# Reshaping a minibinder against a 2OG-Fe(II) oxygenase

The target, a 2OG-Fe(II) oxygenase from Iningainema tapete: MNTCFRIDNFLSFKENQAILDWVLNNENRFSQSCVTTKVEGYRRSRIAHIFPVGSYVLPKLIDLLPMITETLELTFELGVIESQITSSNDQDYFKSHLDASIDCPKRVLSYVYYFHKQPKAFTGGQLALHHNITTLIEPLNNSLICFPSTCLHEVLTVQCPSKIFSDGRFTLNGWINCK

The starting minibinder, 94 residues long: MSKQEFSFYTSDGYFIYIEITAPDADSVKVKVELFDAPDDPDAPEPLDVDTFELGSSGNFSFWIVADEGVYYVKATVELDGKKYPSELERIELD

The predicted pose of the binder on its target:
Amino acid sequence: MNTCFRIDNFLSFKENQAILDWVLNNENRFSQSCVTTKVEGYRRSRIAHIFPVGSYVLPKLIDLLPMITETLELTFELGVIESQITSSNDQDYFKSHLDASIDCPKRVLSYVYYFHKQPKAFTGGQLALHHNITTLIEPLNNSLICFPSTCLHEVLTVQCPSKIFSDGRFTLNGWINCK
Amino acid sequence: MSKQEFSFYTSDGYFIYIEITAPDADSVKVKVELFDAPDDPDAPEPLDVDTFELGSSGNFSFWIVADEGVYYVKATVELDGKKYPSELERIELD
């Protein structure tokens, strides 16, 4: 019973650094995130569009889909792939939710690529997957995590005392939709 | 933001990236239509249609895989039942 698919050292060192460098030079592209429920305080983060840096991640994700779907026991016809870059800084979080819901019914696979400066300048920010028991996943630089969009999960609070953007937790993340 | 914005990009010869920025809404639906010859009166239908729903508006980034070629892409965002189409955007994947 596999709760998630995980691969460490997902990109080359140069690709990992290129994504981080781009993000750190493009803070002005980030805006505050929202959630479907409109509940105040349910989520705190900033998001940006993935162009141009998504090209480092998405082709490799597509190449891995047969292995990912076999591991997670998923079957679907590939539709639209949603993507974003997420910035989480001091006291940011995302409370427990499902990615596939009545509002987003075609989402089948959730994916998260983690990146941040080295040495890591924040703590917290674990992904908690709630499937029978809770699995905590540390945000390791240059790792990819995939899980079924029907898995209840949350992002635990980030501690980043400096509050400096470059010291934060970044992900290139999104959702694959079925046709 | 008072107006929907659409941006279309390509990368690596087989990805069409679509970015949509839209005001907040309680219901968001997206339709993407991919055409080879939208002006051909004998065969104007799209090669591919994708639809998906989102629970909130704001910034959306998504992409579609397609073979090399010339395509015309139209995205329509529906906010609380009201439709806002993009123009047809010519995209060449090479």

The site centres on the target strand running from Gly79 to Ser83. Binder strand 5 pairs with it through backbone hydrogen bonds, Ser61 to target Ser83 and Trp63 to target Ile81. On one side, binder strands 1 and 2 meet a largely hydrophobic target patch formed by His49, Ile50, Phe51 and the helical Leu58 and Pro59. On the other, strand 4 lies across target Val80 and reaches Pro105, Lys106 and Lys179.

All structures and binding changes here come from computational prediction, with nothing measured at the bench. Each step is compared with the parent sequence, meaning the best design up to that point.

## 1. Asp48→Ser, Phe60→Leu, Ile64→Leu

With these substitutions, predicted binding comes out far weaker than for the parent sequence. Leu64 rests more fully against target Val80, but Ser48 cannot keep the salt bridge to target Lys179. Binder Asp50 loses its bridge to that lysine too, and Thr51 its hydrogen bonds to target Lys106. These polar losses probably outweigh the added packing.

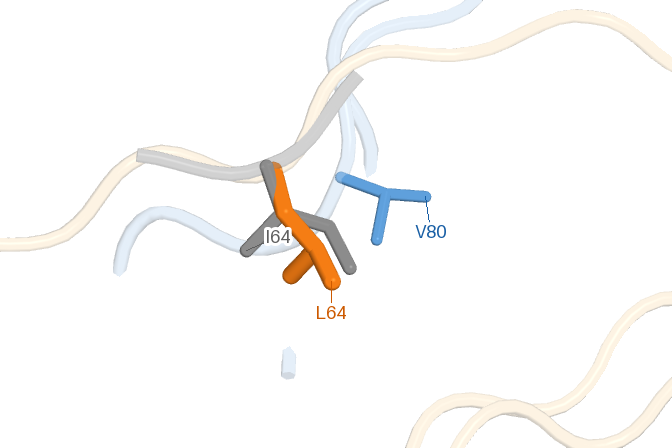
Ile64→Leu beside target Val80, with the old side chain gray, the new one orange and the target blue. Only one of the repeated predictions is pictured each time, with dashes for its possible hydrogen bonds; the text counts only contacts that most of the models share.

## 2. Glu19→Gln, Asn59→Ile, Phe60→Ser

This set is worth a look because it is predicted to impair binding. Gln19 moves from target His49 to Ile50, while Ile59 settles against His49. Elsewhere, binder Tyr9 leaves target Phe51, and Asp50 trades its salt bridge for a hydrogen bond to the target Val80 backbone, apparently a poor exchange overall.

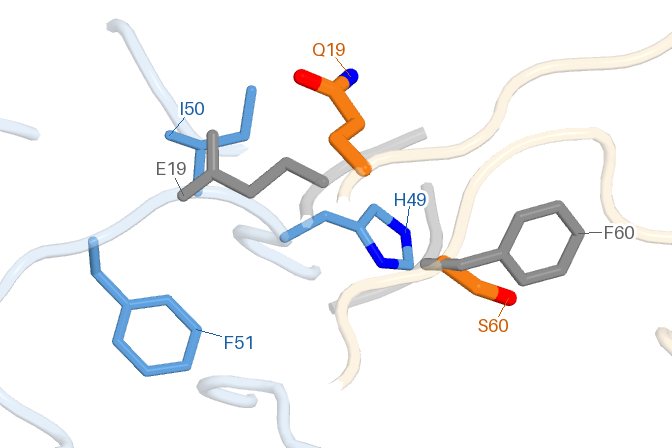
Glu19→Gln and Phe60→Ser with target His49, Ile50 and Phe51.

## 3. Ile20→Leu, Ala25→Gln, Gly55→Ser

The binder bearing these substitutions is expected to stick about as well as the parent sequence, which stays. Positions 20 and 25 have little or no target contact, and the new Ser55 only grazes target Cys104 and Arg107. Binder Leu54 gains packing against target Glu82 while Thr51 loses a hydrogen bond to target Lys106, changes that may cancel.

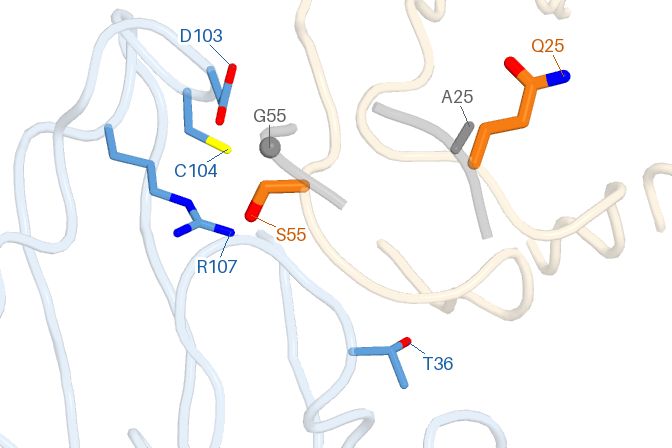
Gly55→Ser and Ala25→Gln with target Thr36, Asp103, Cys104 and Arg107.

## 4. Ile20→His, Asp26→Trp, Glu53→Ile

With this trio, modelled binding comes out weaker. His20 and Trp26 merely brush the target, and Ile53 gives up the contact that glutamate makes with target Pro105. New hydrogen bonds to the target backbone appear, but seem not to repay the loss of aromatic packing on target Phe51 and of the binder's Asp50 salt bridge.

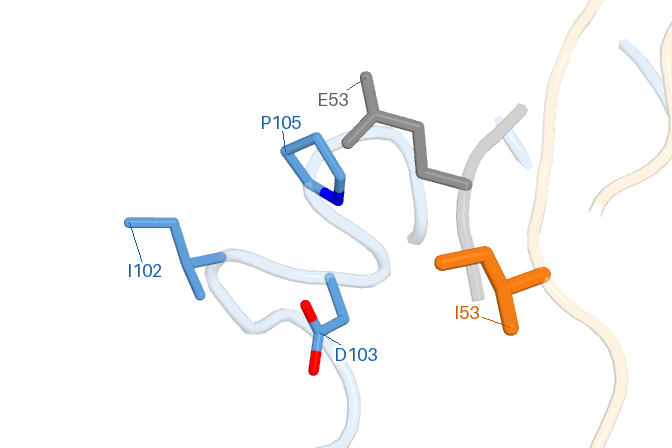
Glu53→Ile near target Ile102, Asp103 and Pro105.

## 5. Asp48→Trp, Phe52→Trp, Asn59→His

These substitutions merit attention because they sharply impair predicted binding. The variant cannot be placed reliably, so it offers no contacts to interpret. In the parent sequence, Asp48 pairs with target Lys179 and Phe52 lies on target Val80. Two tryptophans may be too bulky for this strand, though that is conjecture.

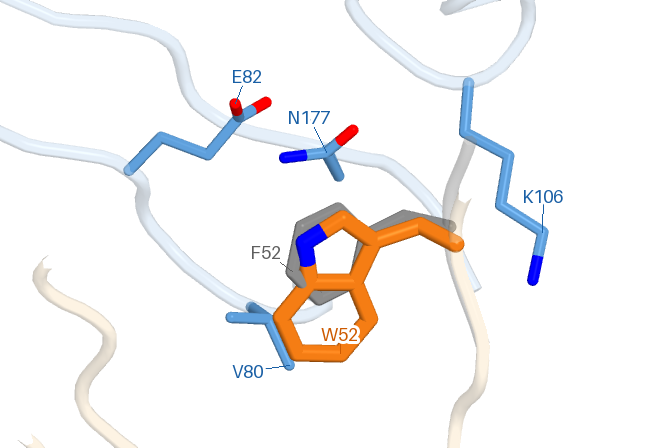
Phe52→Trp with target Val80, Glu82, Lys106 and Asn177.

## 6. Asp26→Glu, Leu54→Thr, Phe60→Leu

The binder bearing these changes is predicted to stick better, and all three pass into the parent sequence. Leu54 only skims a charged part of the target, whereas Thr54 hydrogen-bonds to Glu82 and Arg107 there. A hydroxyl can both donate and accept, which suits such a pair. This is the likeliest source of the gain, since positions 26 and 60 remain marginal contacts.

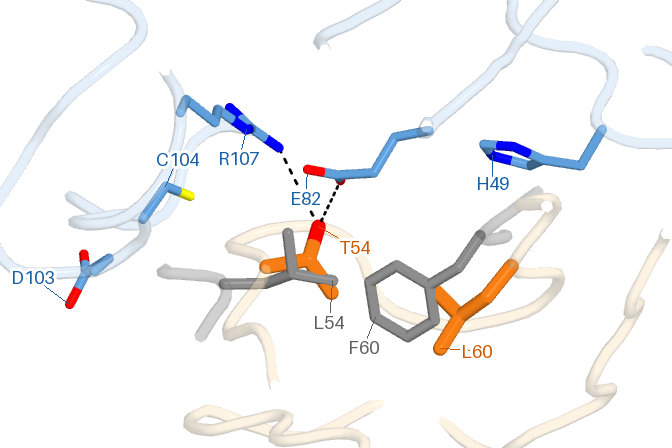
Leu54→Thr and Phe60→Leu with target His49, Glu82 and Arg107.

## 7. Phe52→His, Asn59→Gln, Leu60→Phe

With these three, computed binding comes out weaker. In the parent sequence, Phe52 now spans target Val80, Glu82 and Asn177; the smaller, more polar histidine leaves that surface and just reaches target Cys104. Neighbouring binder Asp50 and Thr51 lose their bonds to the target lysines. Gln59 preserves packing against target His49, so suspicion falls mainly on position 52.

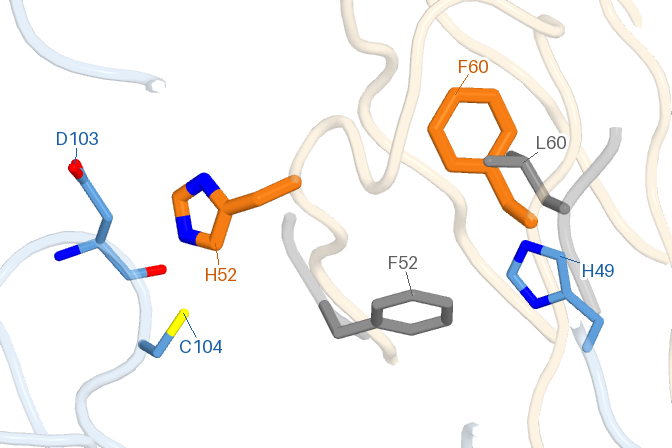
Phe52→His and Leu60→Phe near target His49, Asp103 and Cys104, with the old binder laid onto the new pose.

## 8. Glu26→Asp, Thr54→Leu, Trp63→Phe

This combination is instructive because it greatly impairs modelled binding. Phe63 keeps the strand pairing and the packing against target Leu58 and Ile81, but lacks the indole NH needed to bond to target Ser83. Leu54 likewise forfeits the threonine's bonds to target Glu82 and Arg107. Either loss, or both, could be responsible.

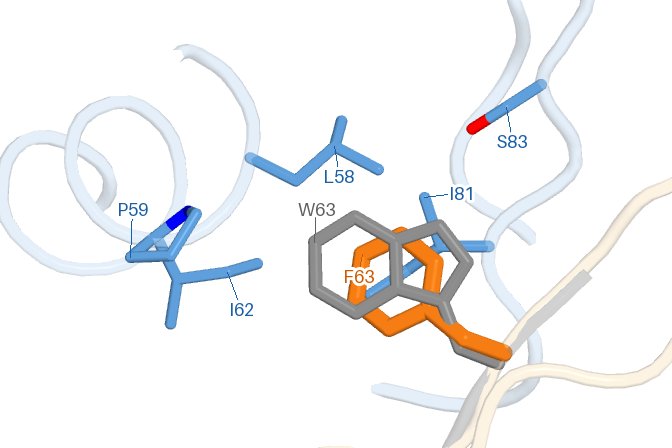
Trp63→Phe among target Leu58, Ile81 and Ser83.

## 9. Asp12→Ser, Glu19→Ile, Ser61→Phe

The binder carrying this set is expected to stick far worse, and its position on the target is uncertain. In the parent sequence, Glu19 hydrogen-bonds to the backbone of target Phe51, which an isoleucine side chain cannot do. Ser61 sits where the two strands pair, and a phenyl ring might crowd that junction.

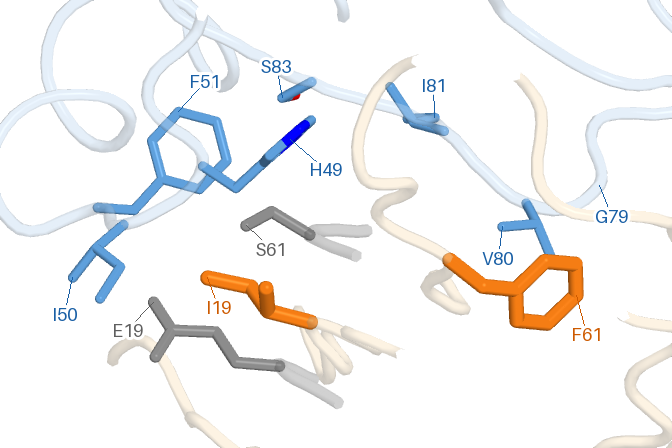
Ser61→Phe and Glu19→Ile laid onto the parent pose, near target His49, Phe51 and Ser83.

## 10. Val49→Leu, Phe52→Tyr, Leu60→Gly

With these substitutions, predicted binding comes out far weaker. Tyr52 retains target Val80 but not Glu82 or Asn177, and strand 4 sheds contacts with target Pro105, Lys106 and Lys179. New packing by binder Phe62 and Val65 does not compensate. The added hydroxyl may fit poorly, and glycine may also loosen strand 5.

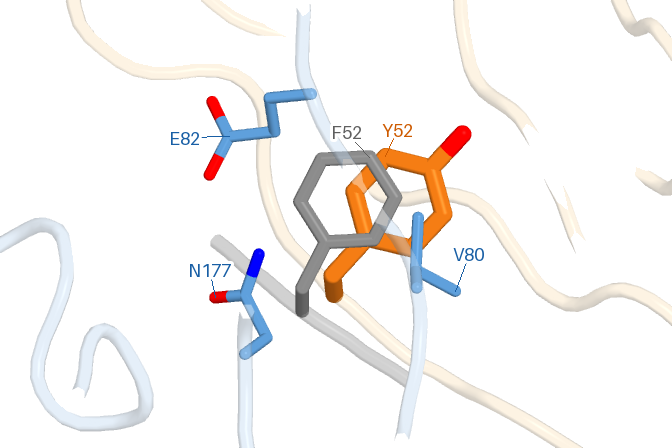
Phe52→Tyr with target Val80, Glu82 and Asn177.

## 11. Tyr17→Glu, Glu19→Pro, Glu53→Arg

This step deserves a look because it severely impairs computed binding. No dependable arrangement of the complex emerges, so contacts cannot explain it. Plausibly, proline disrupts strand 2, while Glu17 puts a charge where tyrosine lightly meets the target helix around Leu58. Arg53 also replaces a residue that leans on target Pro105.

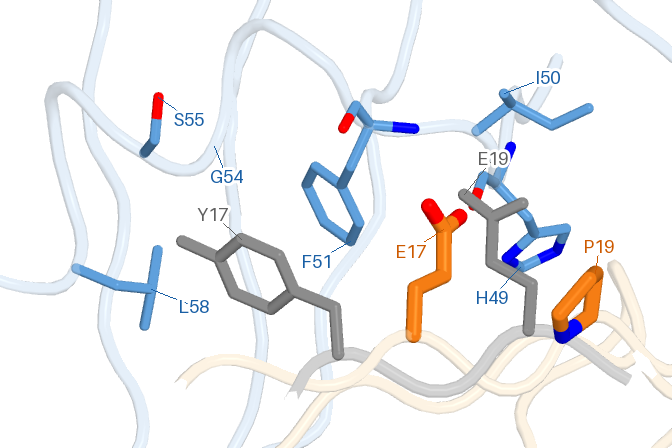
Tyr17→Glu and Glu19→Pro laid onto the parent pose, near target Phe51, Ser55 and Leu58.

## 12. Phe15→Tyr, Glu26→Asp, Ser61→Phe

The binder bearing this trio is predicted to stick far worse. The pose shifts, with Phe61 pairing to target Ile81 instead of Ser83 and lying against target Leu58, a role that belongs to Trp63 in the parent sequence. The ring may be pulling the strand out of register. Tyr15 keeps only target Pro59 of phenylalanine's helix contacts, and strand 4 loses bonds to both target lysines.

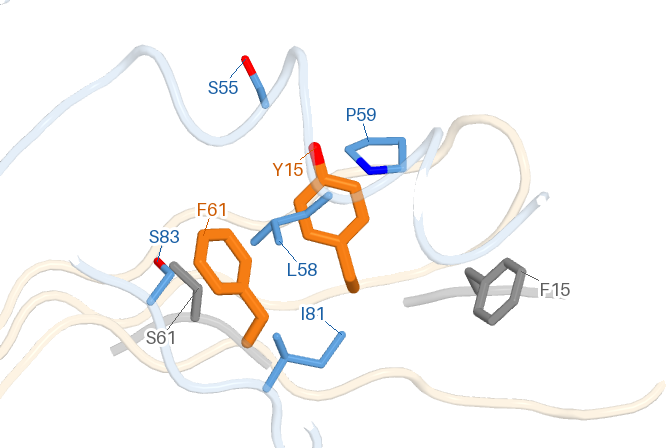
Ser61→Phe and Phe15→Tyr near target Leu58, Pro59, Ile81 and Ser83, with the old binder laid onto the new pose.

## 13. Thr54→Ile, Gly55→Asn, Trp63→Met

With these changes, modelled binding comes out far weaker, although Asn55 gains a hydrogen bond to target Asp103. Ile54 is branched like threonine but has no hydroxyl for target Glu82 and Arg107. Met63 preserves packing and strand pairing without the bond to target Ser83. As in step 8, the two losses come together and cannot be weighed separately.

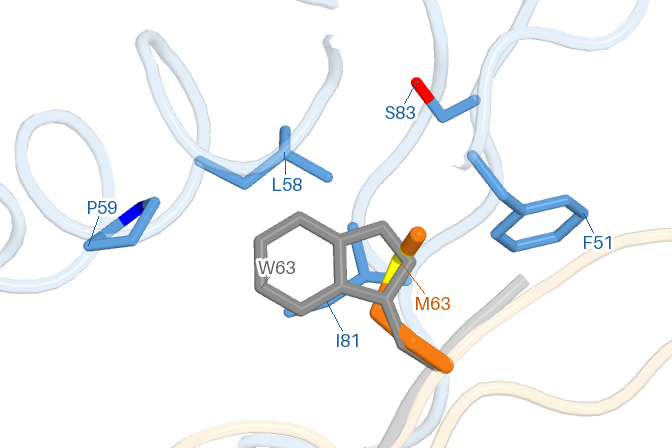
Trp63→Met among target Leu58, Ile81 and Ser83.

## 14. Thr51→Glu, Gly55→Leu, Ser57→Asp

These substitutions are worth examining because they improve predicted binding, and all join the parent sequence. Leu55 reaches target Thr36 and Asp103, filling space that glycine leaves open, and Asp57 brings a previously unengaged loop position against target Cys34. Binder Thr54 adds a backbone hydrogen bond with target Asp103. Glu51 loses the side-chain bond to target Lys106 but keeps the backbone one, so the wider footprint probably explains the gain.

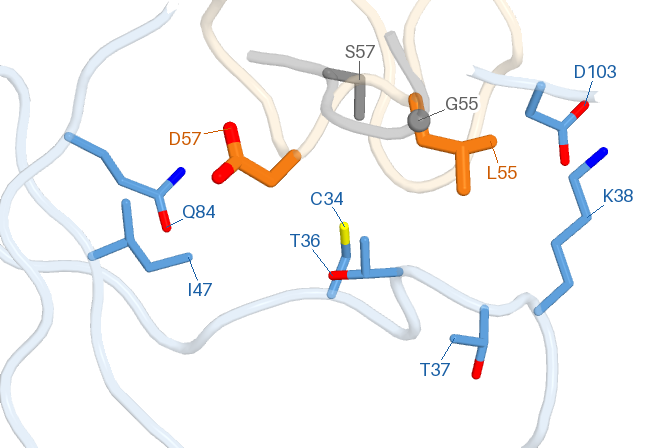
Gly55→Leu and Ser57→Asp with target Cys34, Thr36 and Asp103.

## 15. Asp50→Phe, Asn59→Gln, Phe62→Leu

The binder bearing these three is expected to stick better and becomes the parent sequence. Phe50 surrenders a salt bridge but covers target Gly79, Val80 and Lys179, where exposed backbone and aliphatic carbons can suit a flat ring. Gln59, one methylene longer than asparagine, hydrogen-bonds to target Ser31 and the His49 backbone. Leu62 contacts target Glu82 as well as Val80. Each substitution could contribute.

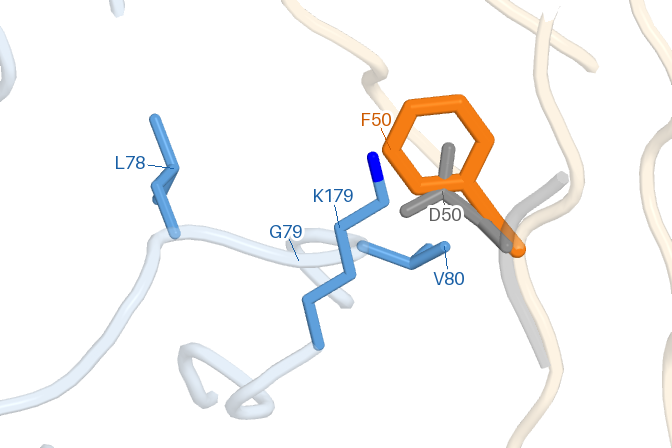
Asp50→Phe with target Leu78, Gly79, Val80 and Lys179.

## 16. Tyr9→Phe, Phe50→Trp, Ser61→Thr

With this set, computed binding comes out far weaker. The substitutions look conservative, yet the binder moves. Phe9 loses target Phe51, and Thr61 no longer pairs with target Ser83, perhaps because its extra methyl crowds the junction. Trp50 finds the backbone of target Cys178 but leaves Lys179, and binder Glu53 ends up near the like-charged target Asp103.

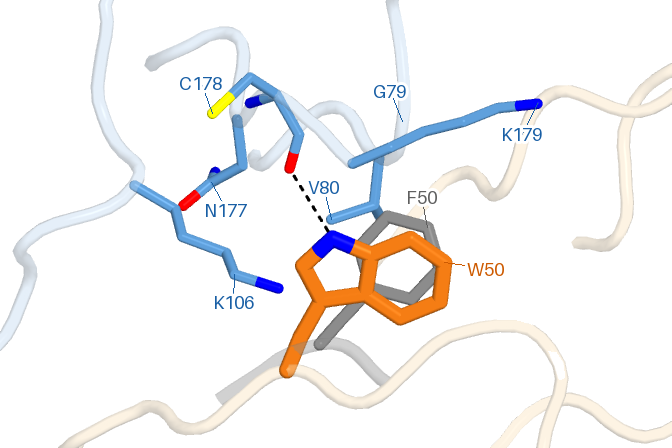
Phe50→Trp near target Gly79, Val80, Cys178 and Lys179, with the old binder laid onto the new pose.

## 17. Phe15→Leu, Phe50→Trp, Gln59→Ile

This combination is of interest because it greatly impairs predicted binding. Trp50 touches the same target residues as phenylalanine, so its contacts reveal no obvious fault. The clearer losses are at Leu15, which keeps target Pro59 but misses Leu58 and Ile62, and at Ile59, which cannot form glutamine's hydrogen bonds. Binder Asp57 also loses a bond to target Ser33.

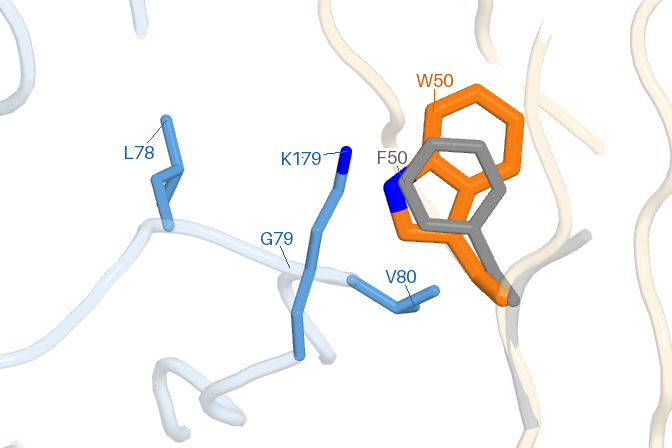
Phe50→Trp with target Leu78, Gly79, Val80 and Lys179.

## The resulting design

The best design is that of step 15, predicted to bind far better than the start, with a confidently modelled interface. It carries Asp26→Glu, Leu54→Thr and Phe60→Leu from step 6; Thr51→Glu, Gly55→Leu and Ser57→Asp from step 14; and Asp50→Phe, Asn59→Gln and Phe62→Leu from step 15.

Its sequence: MSKQEFSFYTSDGYFIYIEITAPDAESVKVKVELFDAPDDPDAPEPLDVFEFETLSDGQLSLWIVADEGVYYVKATVELDGKKYPSELERIELD

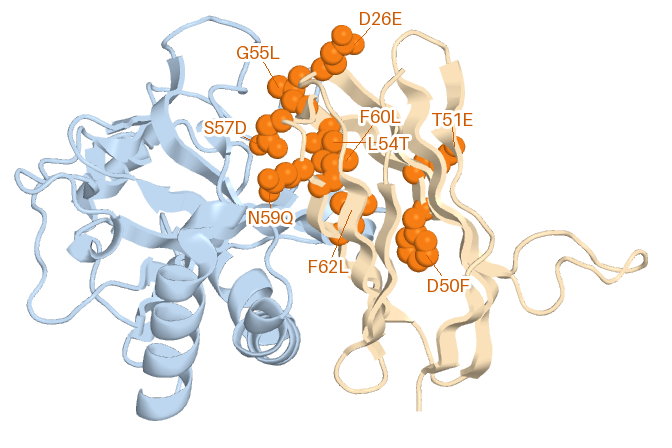
The final complex, with the target pale blue, the binder pale orange and side chains that differ from the start as orange spheres.

## What this target wants

Because the substitutions come in groups, preferences at single positions remain inferences. The predictions favor a binder strand paired in register with target Ile81 and Ser83, with a small serine at 61 and a tryptophan at 63 that both packs and donates a hydrogen bond. Beside it, they favor aromatic Tyr9, Phe15 and Tyr17 over the target's Phe51 and adjacent helix.

Around target Val80, the favored binder side chains are hydrophobic: phenylalanine at 50 and 52, and leucine at 62, with Asp48 nearby to pair with target Lys179. Further along, the surface turns polar and suits Thr54 at target Glu82 and Arg107, Asp57 at target Ser33, and Gln59 at target Ser31 and His49, while Leu55 fills the space by target Thr36 and Asp103.

The predictions disfavor designs that enlarge position 61, replace Phe15 or Phe52 even with similar residues, put tryptophan at 50, or strip the hydrogen-bonding groups from 54, 59 and 63. Added bulk seems to help where it fills open space and leaves the strand pairing undisturbed.